Mutating an antibody Fv against a RelE/StbE family toxin

The starting design was an antibody Fv of 233 residues, seated against a largely helical face of its target, a type II toxin-antitoxin mRNA interferase toxin of the RelE/StbE family from Gammaproteobacteria.

The target sequence was: MRVRWLALALRDLEGITDYIAQDSPGAALRMADRIELCVQGLERHPEQGRAGRVSSTRELVVTSTPYLVVYRLNTQSVDILRVLHGAQQWPPGGS

The starting design was: VH: EVQLVQSGAEVKKPGESLRISCKGSGYTAIYKFMEWVRQMPGKGLEWMGDIFLQYSYTNYSPSFQGHVTISADKSISTAYLQWSSLKASDTAMYYCARDTGFATNILAYWGQGTLVTVSS VL: DIVMTQTPLSLPVTPGEPASISCKSSQSLYDELTEKNRLTWYLQKPGQSPQLLIYWASKRESGVPDRFSGSGSGTDFTLKISRVEAEDVGVYYCQNILSEIFTFGQGTKLEIK

Predicted starting complex, target first:
Amino acid sequence: MRVRWLALALRDLEGITDYIAQDSPGAALRMADRIELCVQGLERHPEQGRAGRVSSTRELVVTSTPYLVVYRLNTQSVDILRVLHGAQQWPPGGS
Amino acid sequence: EVQLVQSGAEVKKPGESLRISCKGSGYTAIYKFMEWVRQMPGKGLEWMGDIFLQYSYTNYSPSFQGHVTISADKSISTAYLQWSSLKASDTAMYYCARDTGFATNILAYWGQGTLVTVSS
Amino acid sequence: DIVMTQTPLSLPVTPGEPASISCKSSQSLYDELTEKNRLTWYLQKPGQSPQLLIYWASKRESGVPDRFSGSGSGTDFTLKISRVEAEDVGVYYCQNILSEIFTFGQGTKLEIK
């Protein structure tokens, strides 16, 4: 299945790289590459993540990092919805 | 330090094509959005759209969808704004901007602007 | 699209006096994920590019004088200048930064009268 990054997920990735780059631009790029590689694994194994806290979503822990990928399976694509730090509240609005 | 350097002012005629550029300098990162903002003479700021450099993923304001093309060359940290056929109503100042903080979409850096004049 | 409405559109002020600018959004700008109101203020001085003043509704950007303050939440936001100086002349814009479409308010032109 094709991986498709949605706008909010790209905004999340931008924020992660900016935060890390304040101390180390190299570490920021390595983290972004790790997240991207983990997300690319969903092309072959789209159901590897757990059932998500939001209905019809799934969640993939980026191994050895504090980050979590929220995604959705469609007929032809894996849509990357968010990339969250594990301490962030999800879903928004608190239930 | 991040700076955004835009291409120079343009004087064009209706029907001509044009591509203007915005180059980021300093820290070069491809996991960044670059924003485009229009300001017509004597008018306010209008968000046109943006592009995520790594994937060339574009978002357009509905008002600009189909009227301009946003593109990028990530190898040189450059975003482009392009018209296939300019109109007199495209006369405006065009800014690029981006966020370099830990909070997204906060436009901390702005280019100097590119004045585009379209007249016969 | 989230519509951003600024009032007033023109604001003549006597130097040394306070100024207040309102910005209202058609939808809440509170982001429960980040716990921030996703509203930004900019100043465009005559002949210059816009410059960031306030983000997250109330946080001043580095180098912005403390006579500038932002407040509000949800749909109602205010920028205040405690004592207007001649250098504060220009057009003030609020911007929605919550959604994928980042609309500006119409602008408020601050002038010395």

Binder residues carry H: or L: for the heavy or light chain, and target residues have no prefix. Numbering is sequential along each chain and follows no antibody scheme.

The heavy chain made most of the contact. H:Phe33, H:Phe52, H:Tyr55 and H:Tyr57 gathered around the target's Leu10, while H:Glu35 and H:Asp50 formed salt bridges with Arg11. Farther along that helix, H:Lys32 paired with Asp18 and H:Phe102 lay against Tyr19. The light chain reached Ala7, Arg11 and the target's C-terminal region.

Every structure and binding effect here was computed, and none was tested by experiment. Each step mutated the best design so far, which we will call the parent.

With H:Phe33Tyr, the predicted association with the target deteriorated sharply. The phenylalanine, in CDR-H1, had rested against Leu10, Arg11 and Glu14, with a backbone hydrogen bond to Glu14. The variant could not be placed reliably on the target. Tyrosine adds only a hydroxyl, so the site may have lacked either room or a partner for that group.

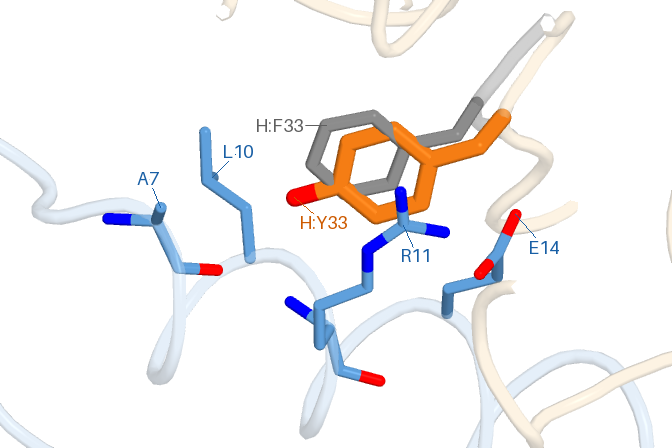
H:Phe33Tyr is laid onto the parent's pose near Leu10, Arg11 and Glu14, with the old side chain gray, the new one orange and target residues blue. Dashes in these pictures mark polar contacts in a single prediction; the text goes by what most predictions agree on, which may be fewer bonds.

Against the parent, L:Phe102Arg likely lost on predicted binding. This CDR-L3 ring had lain against Arg11, and no dependable arrangement emerged once it was replaced. An aromatic face suits an arginine neighbor, whereas a second positive charge would probably repel it.

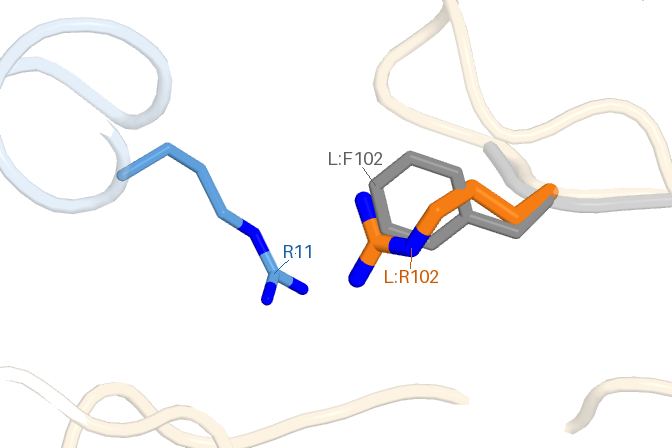
L:Phe102Arg is laid onto the parent's pose beside the target's Arg11.

The H:Phe52Arg variant was dropped, as it was predicted to bind worse. The original CDR-H2 side chain had covered Leu10. The variant's position was uncertain, but a charged group would plausibly make a poor cover for a leucine, especially with Arg11 nearby.

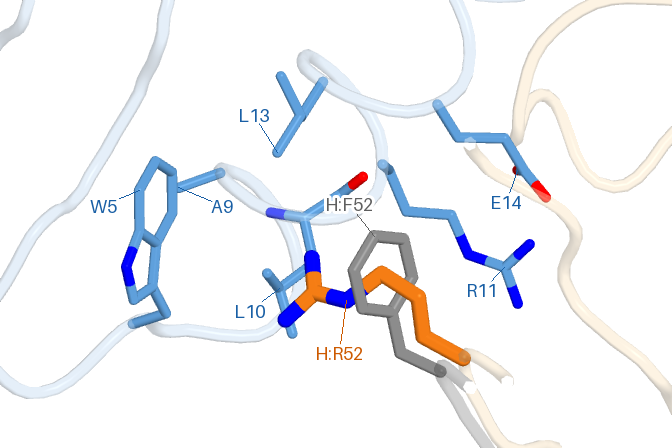
H:Phe52Arg is overlaid on the parent's pose near Leu10, Arg11, Leu13 and Glu14.

The binder bearing H:Phe52His was modeled to engage the target far less tightly than the parent did. It yielded no trustworthy complex to inspect. Histidine kept a ring at the position facing Leu10, but a smaller and more polar one, which suggested that a ring alone was insufficient.

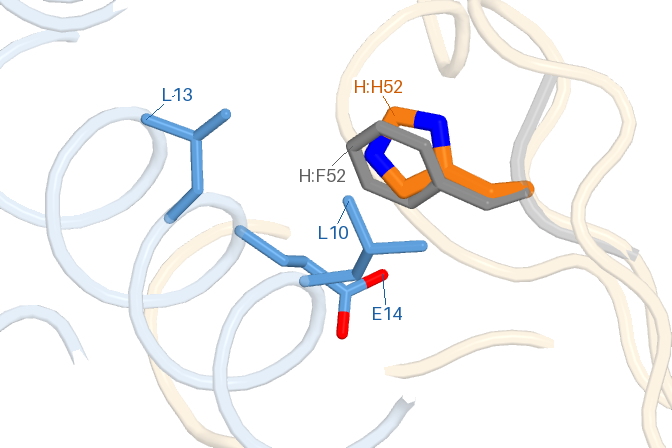
H:Phe52His is overlaid on the parent's pose with Leu10, Leu13 and Glu14.

For the variant combining H:Lys32Asn, H:Phe102Ser and L:Glu100Leu, computed binding strength was far lower than for the parent. The old side chains had supplied, respectively, a salt bridge to Asp18, a ring against Tyr19 and a contact with Ala7. The new ones could not be located with confidence, and the loss could not be assigned to any one mutation.

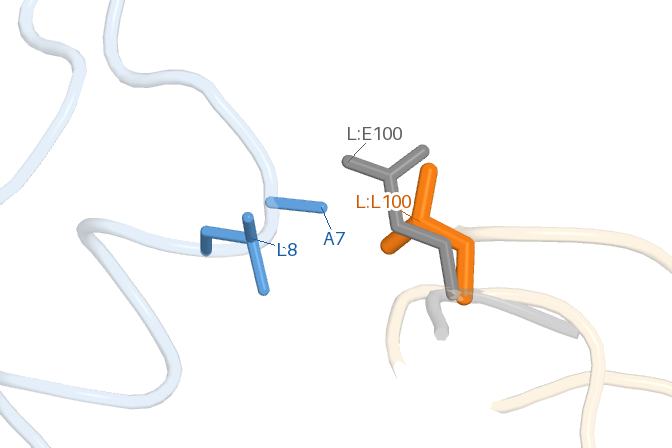
L:Glu100Leu is laid onto the parent's pose beside Ala7 and Leu8.

With H:Phe52Leu, the modeled association seemed to deteriorate. Leucine offered Leu10 a nonpolar partner, yet the binder's placement was again unresolved. Taken with arginine and histidine, this suggested that the site preferred a side chain at once broad, flat and hydrophobic. The starting design remained the parent.

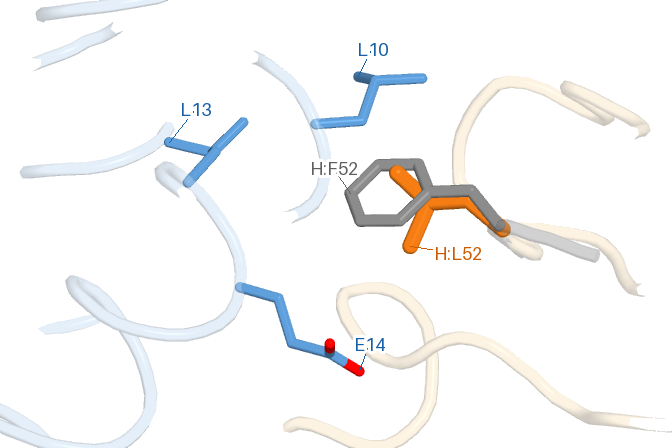
H:Phe52Leu is shown with the target's Leu10, Leu13 and Glu14.

Set against the parent, H:Asn105Thr likely won on predicted binding. In CDR-H3, the asparagine had both touched Arg11 and hydrogen-bonded to it, and threonine kept the contact without the bond. Elsewhere L:Leu33 gained contact with Pro92, while H:Thr104 left Glu14 and L:Glu32 lost its hydrogen bond to the Gly93 backbone. The branched threonine may have steadied the loop enough to outweigh those losses. This variant became the parent.

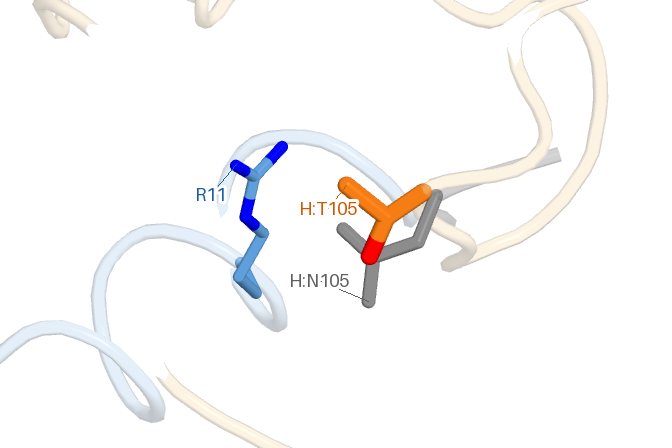
H:Asn105Thr is shown beside the target's Arg11.

The H:Gly101Arg variant brought no clear gain or loss in expected binding. Glycine had only grazed Asp18, and arginine merely brushed Gly15 and Asp18. A positive charge near an aspartate can look promising, but no salt bridge formed, and the glycine was retained.

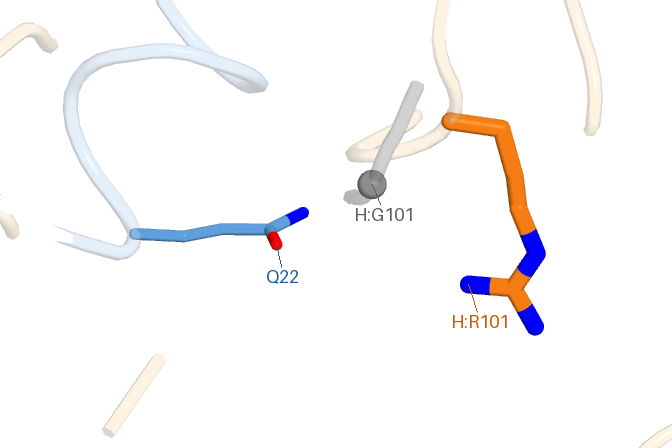
H:Gly101Arg is shown with the target's Gln22.

The binder bearing H:Tyr55Trp, H:Ala103Ile and L:Leu33Met was predicted to hold the target much less tightly than the parent did. The tyrosine had met Trp5, Leu10 and Glu36, hydrogen-bonding to the last. The alanine had sat just within reach of Arg11 and Gly15, and the leucine had lain among Arg82, Leu84, Trp90 and Pro92. No convincing fit was found for the variant. Added bulk in the heavy chain loops may have crowded the helix, though the mutations were not separated.

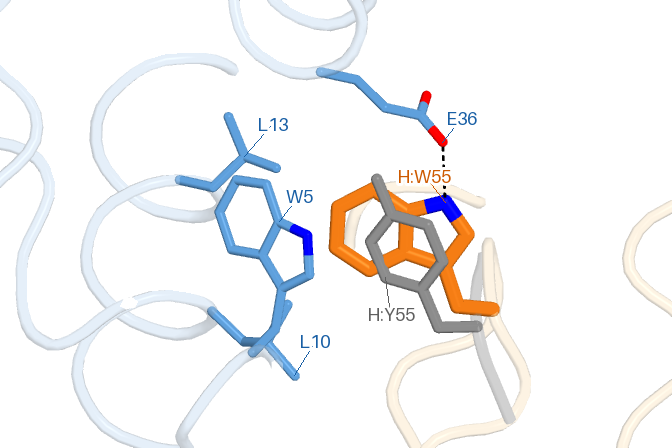
H:Tyr55Trp is shown among Trp5, Leu10, Leu13 and Glu36.

Computed binding strength for the H:Thr100Leu variant seemed higher than for the parent, and it was carried forward. Threonine had skimmed Asp18, whereas leucine made no lasting contact with the target. Meanwhile H:Phe102 gained a backbone hydrogen bond to Asp18, and H:Lys32 lost a salt bridge it had been making with Glu14. Any benefit was presumably indirect, perhaps through the shape of CDR-H3.

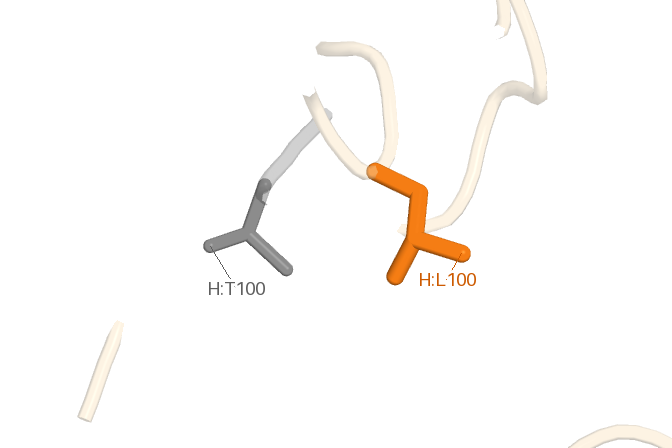
H:Thr100Leu is shown with no target residue close enough to draw.

With H:Leu100Thr, H:Ala103Gly and H:Thr104Ser together, the predicted association improved. The restored threonine at H:100 stayed clear of the target, as leucine had. Where alanine had lightly touched Arg11, Glu14 and Gly15, H:Gly103 made a backbone hydrogen bond to Glu14, and H:Ser104 came just within reach of that residue. H:Phe33 also gained contact with Glu14. H:Tyr55 exchanged Leu10 and its bond to Glu36 for Leu13 and a bond to the Ala32 backbone, while H:Tyr31 left Leu13.

Smaller side chains may have let the loop's backbone approach the helix, although no single mutation could be credited. All three passed into the new parent, undoing the previous step's leucine.

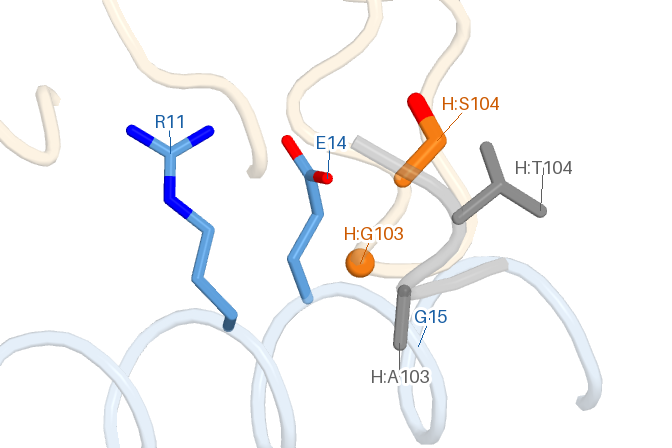
H:Ala103Gly and H:Thr104Ser are shown beside Arg11, Glu14 and Gly15.

Against this parent, the combination of H:Asp50Gln, H:Phe52Ile and H:Phe102Ser likely lost heavily on predicted binding. It removed a salt bridge to Arg11, a ring now lying on Leu13 and Glu14, and another ring spanning Asp18, Tyr19 and Gln22. Any of these could have mattered, and the modeled complex was too uncertain to say more.

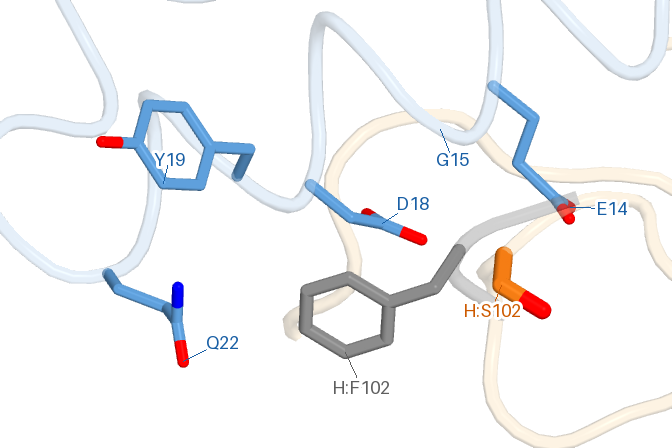
H:Phe102Ser is laid onto the parent's pose near Asp18, Tyr19 and Gln22.

The H:Tyr55Leu variant was a keeper, predicted to bind the target better. Tyrosine had leaned on Leu13, Ala32 and Glu36, with hydrogen bonds to Ala32 and Asp33. Leucine instead settled against Trp5, a natural partner for a nonpolar side chain. H:Tyr31 regained Leu13, H:Tyr27 met Pro25 and H:Thr28 bonded to Asp18, while H:Phe33 lost its packing with Glu14 and H:Tyr57 let go of Glu36. The smaller hydrophobic residue may have allowed CDR-H1 to seat better.

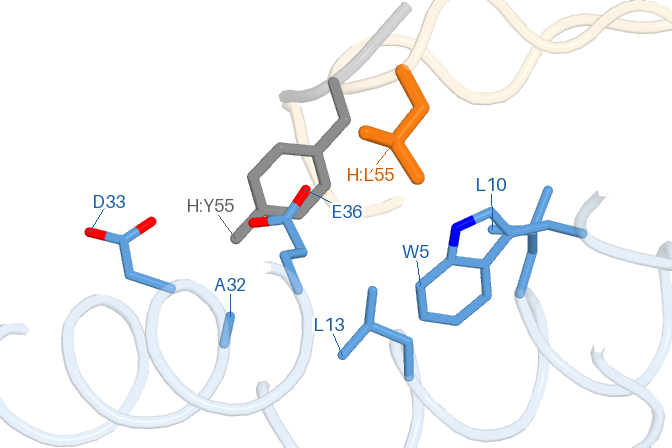
H:Tyr55Leu is shown with Trp5, Leu13, Ala32, Asp33 and Glu36.

The binder bearing H:Tyr27Trp, H:Tyr31Trp and H:Gly103Leu was expected to engage the target far less tightly than its parent. H:Trp27 added Ala21 and Ala28 to the existing Pro25 contact. H:Trp31 kept Leu13 and Ala32 and reached Glu36, but gave up Thr17, Leu29 and the hydrogen bond to Asp33. H:Leu103 lost the glycine's backbone bond to Glu14. Also gone were the hydrogen bonds from H:Thr28 to Asp18 and from H:Tyr57 to the Val3 backbone, and the contact of H:Phe52 with Leu13. Larger rings apparently could not repay these combined losses.

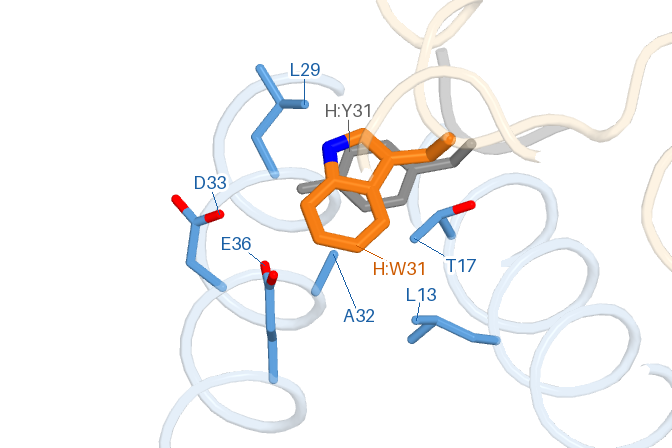
H:Tyr31Trp is shown among Leu13, Thr17, Leu29, Ala32, Asp33 and Glu36.

Predicted binding strength for the H:Leu55Asn variant fell far below the parent's. Leucine had rested on Trp5, whereas asparagine made only glancing contact with Trp5 and Leu10. H:Lys32 and H:Phe33 gained polar links to Glu14 and H:Tyr57 met Ala7, but the same H:Thr28, H:Phe52 and H:Tyr57 contacts disappeared as in the previous step. Since leucine and asparagine are similar in size, the loss pointed to a need for nonpolar surface here.

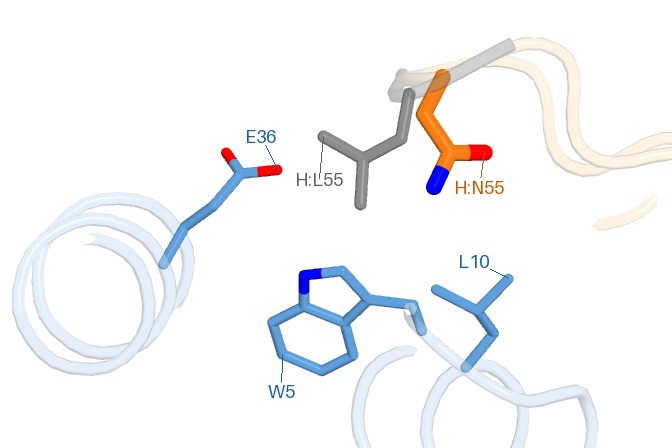
H:Leu55Asn is shown beside Trp5, Leu10 and Glu36.

With H:Asp99Asn, the computed association deteriorated greatly. In the parent, this aspartate formed a salt bridge with Arg11 while sitting close to the like charge of Glu14. Asparagine replaced that repulsion with a hydrogen bond to Glu14, but gave up the salt bridge. H:Phe33 gained a backbone bond to Glu14, and H:Thr28 traded its bond to Asp18 for contact with Leu29. The attraction to Arg11 was probably worth more than the repulsion cost.

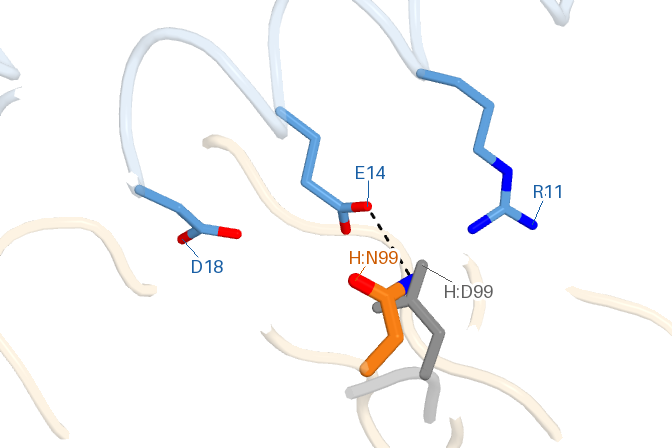
H:Asp99Asn is shown with Arg11, Glu14 and Asp18.

Against the parent, L:Phe102Leu likely tied on predicted binding, and it was not adopted. Leucine touched Arg11 more lightly than the ring had, and H:Tyr57 lost a hydrogen bond to the Trp5 backbone. Given the earlier loss with arginine, this position seemed to need nonpolar character more than an aromatic ring.

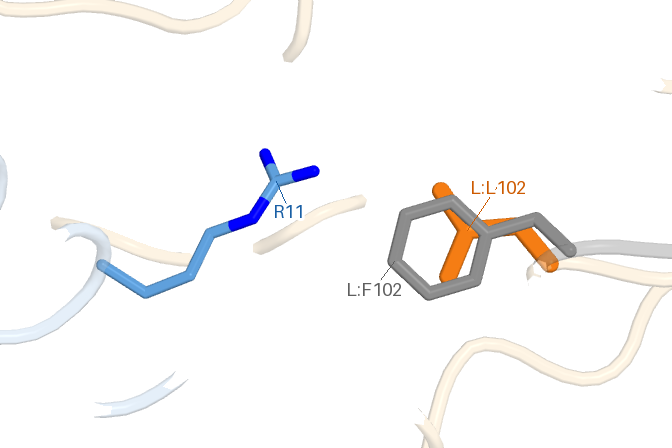
L:Phe102Leu is shown beside the target's Arg11.

The best design overall was the one reached with H:Tyr55Leu: VH: EVQLVQSGAEVKKPGESLRISCKGSGYTAIYKFMEWVRQMPGKGLEWMGDIFLQLSYTNYSPSFQGHVTISADKSISTAYLQWSSLKASDTAMYYCARDTGFGSTILAYWGQGTLVTVSS VL: DIVMTQTPLSLPVTPGEPASISCKSSQSLYDELTEKNRLTWYLQKPGQSPQLLIYWASKRESGVPDRFSGSGSGTDFTLKISRVEAEDVGVYYCQNILSEIFTFGQGTKLEIK

It differed from the start by H:Tyr55Leu, H:Ala103Gly, H:Thr104Ser and H:Asn105Thr. It was predicted to bind far better than the starting design, and its interface was modeled with confidence.

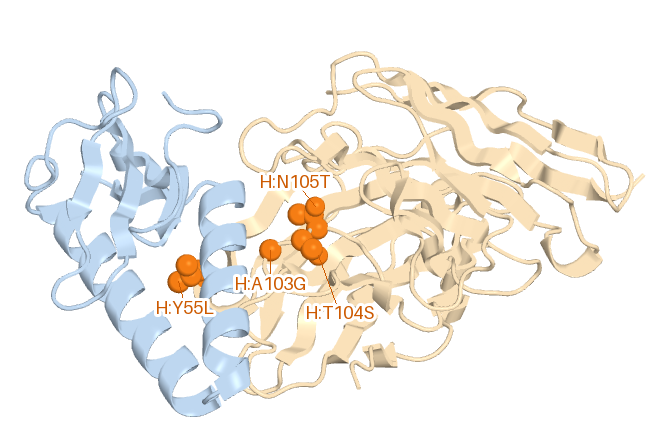
The whole final complex is shown with the target pale blue, the binder pale orange and the side chains that differ from the start as orange spheres.

So what did this target want from a binder? The predictions favored acidic side chains around Arg11, supplied by H:Glu35, H:Asp50 and H:Asp99, although only the last was tested alone. Beside them they favored threonine at H:105 and a nonpolar residue at L:102. For the hydrophobic patch of Trp5, Leu10 and Leu13, they preferred phenylalanine at H:33 and H:52 and leucine at H:55, with H:Tyr57 bonding to the backbone of the target's strand. Small residues at H:103 and H:104 near Glu14 were favored too, as were H:Tyr31 toward Asp33, H:Lys32 toward Asp18 and H:Phe102 over Tyr19, all on the evidence of combined mutations.

The predictions argued against a hydroxyl on H:Phe33, against charged, polar or aliphatic replacements for H:Phe52, and against a small polar residue at H:55. They also disfavored enlarging several contact residues at once and, around Arg11, either adding positive charge or neutralizing an acidic partner.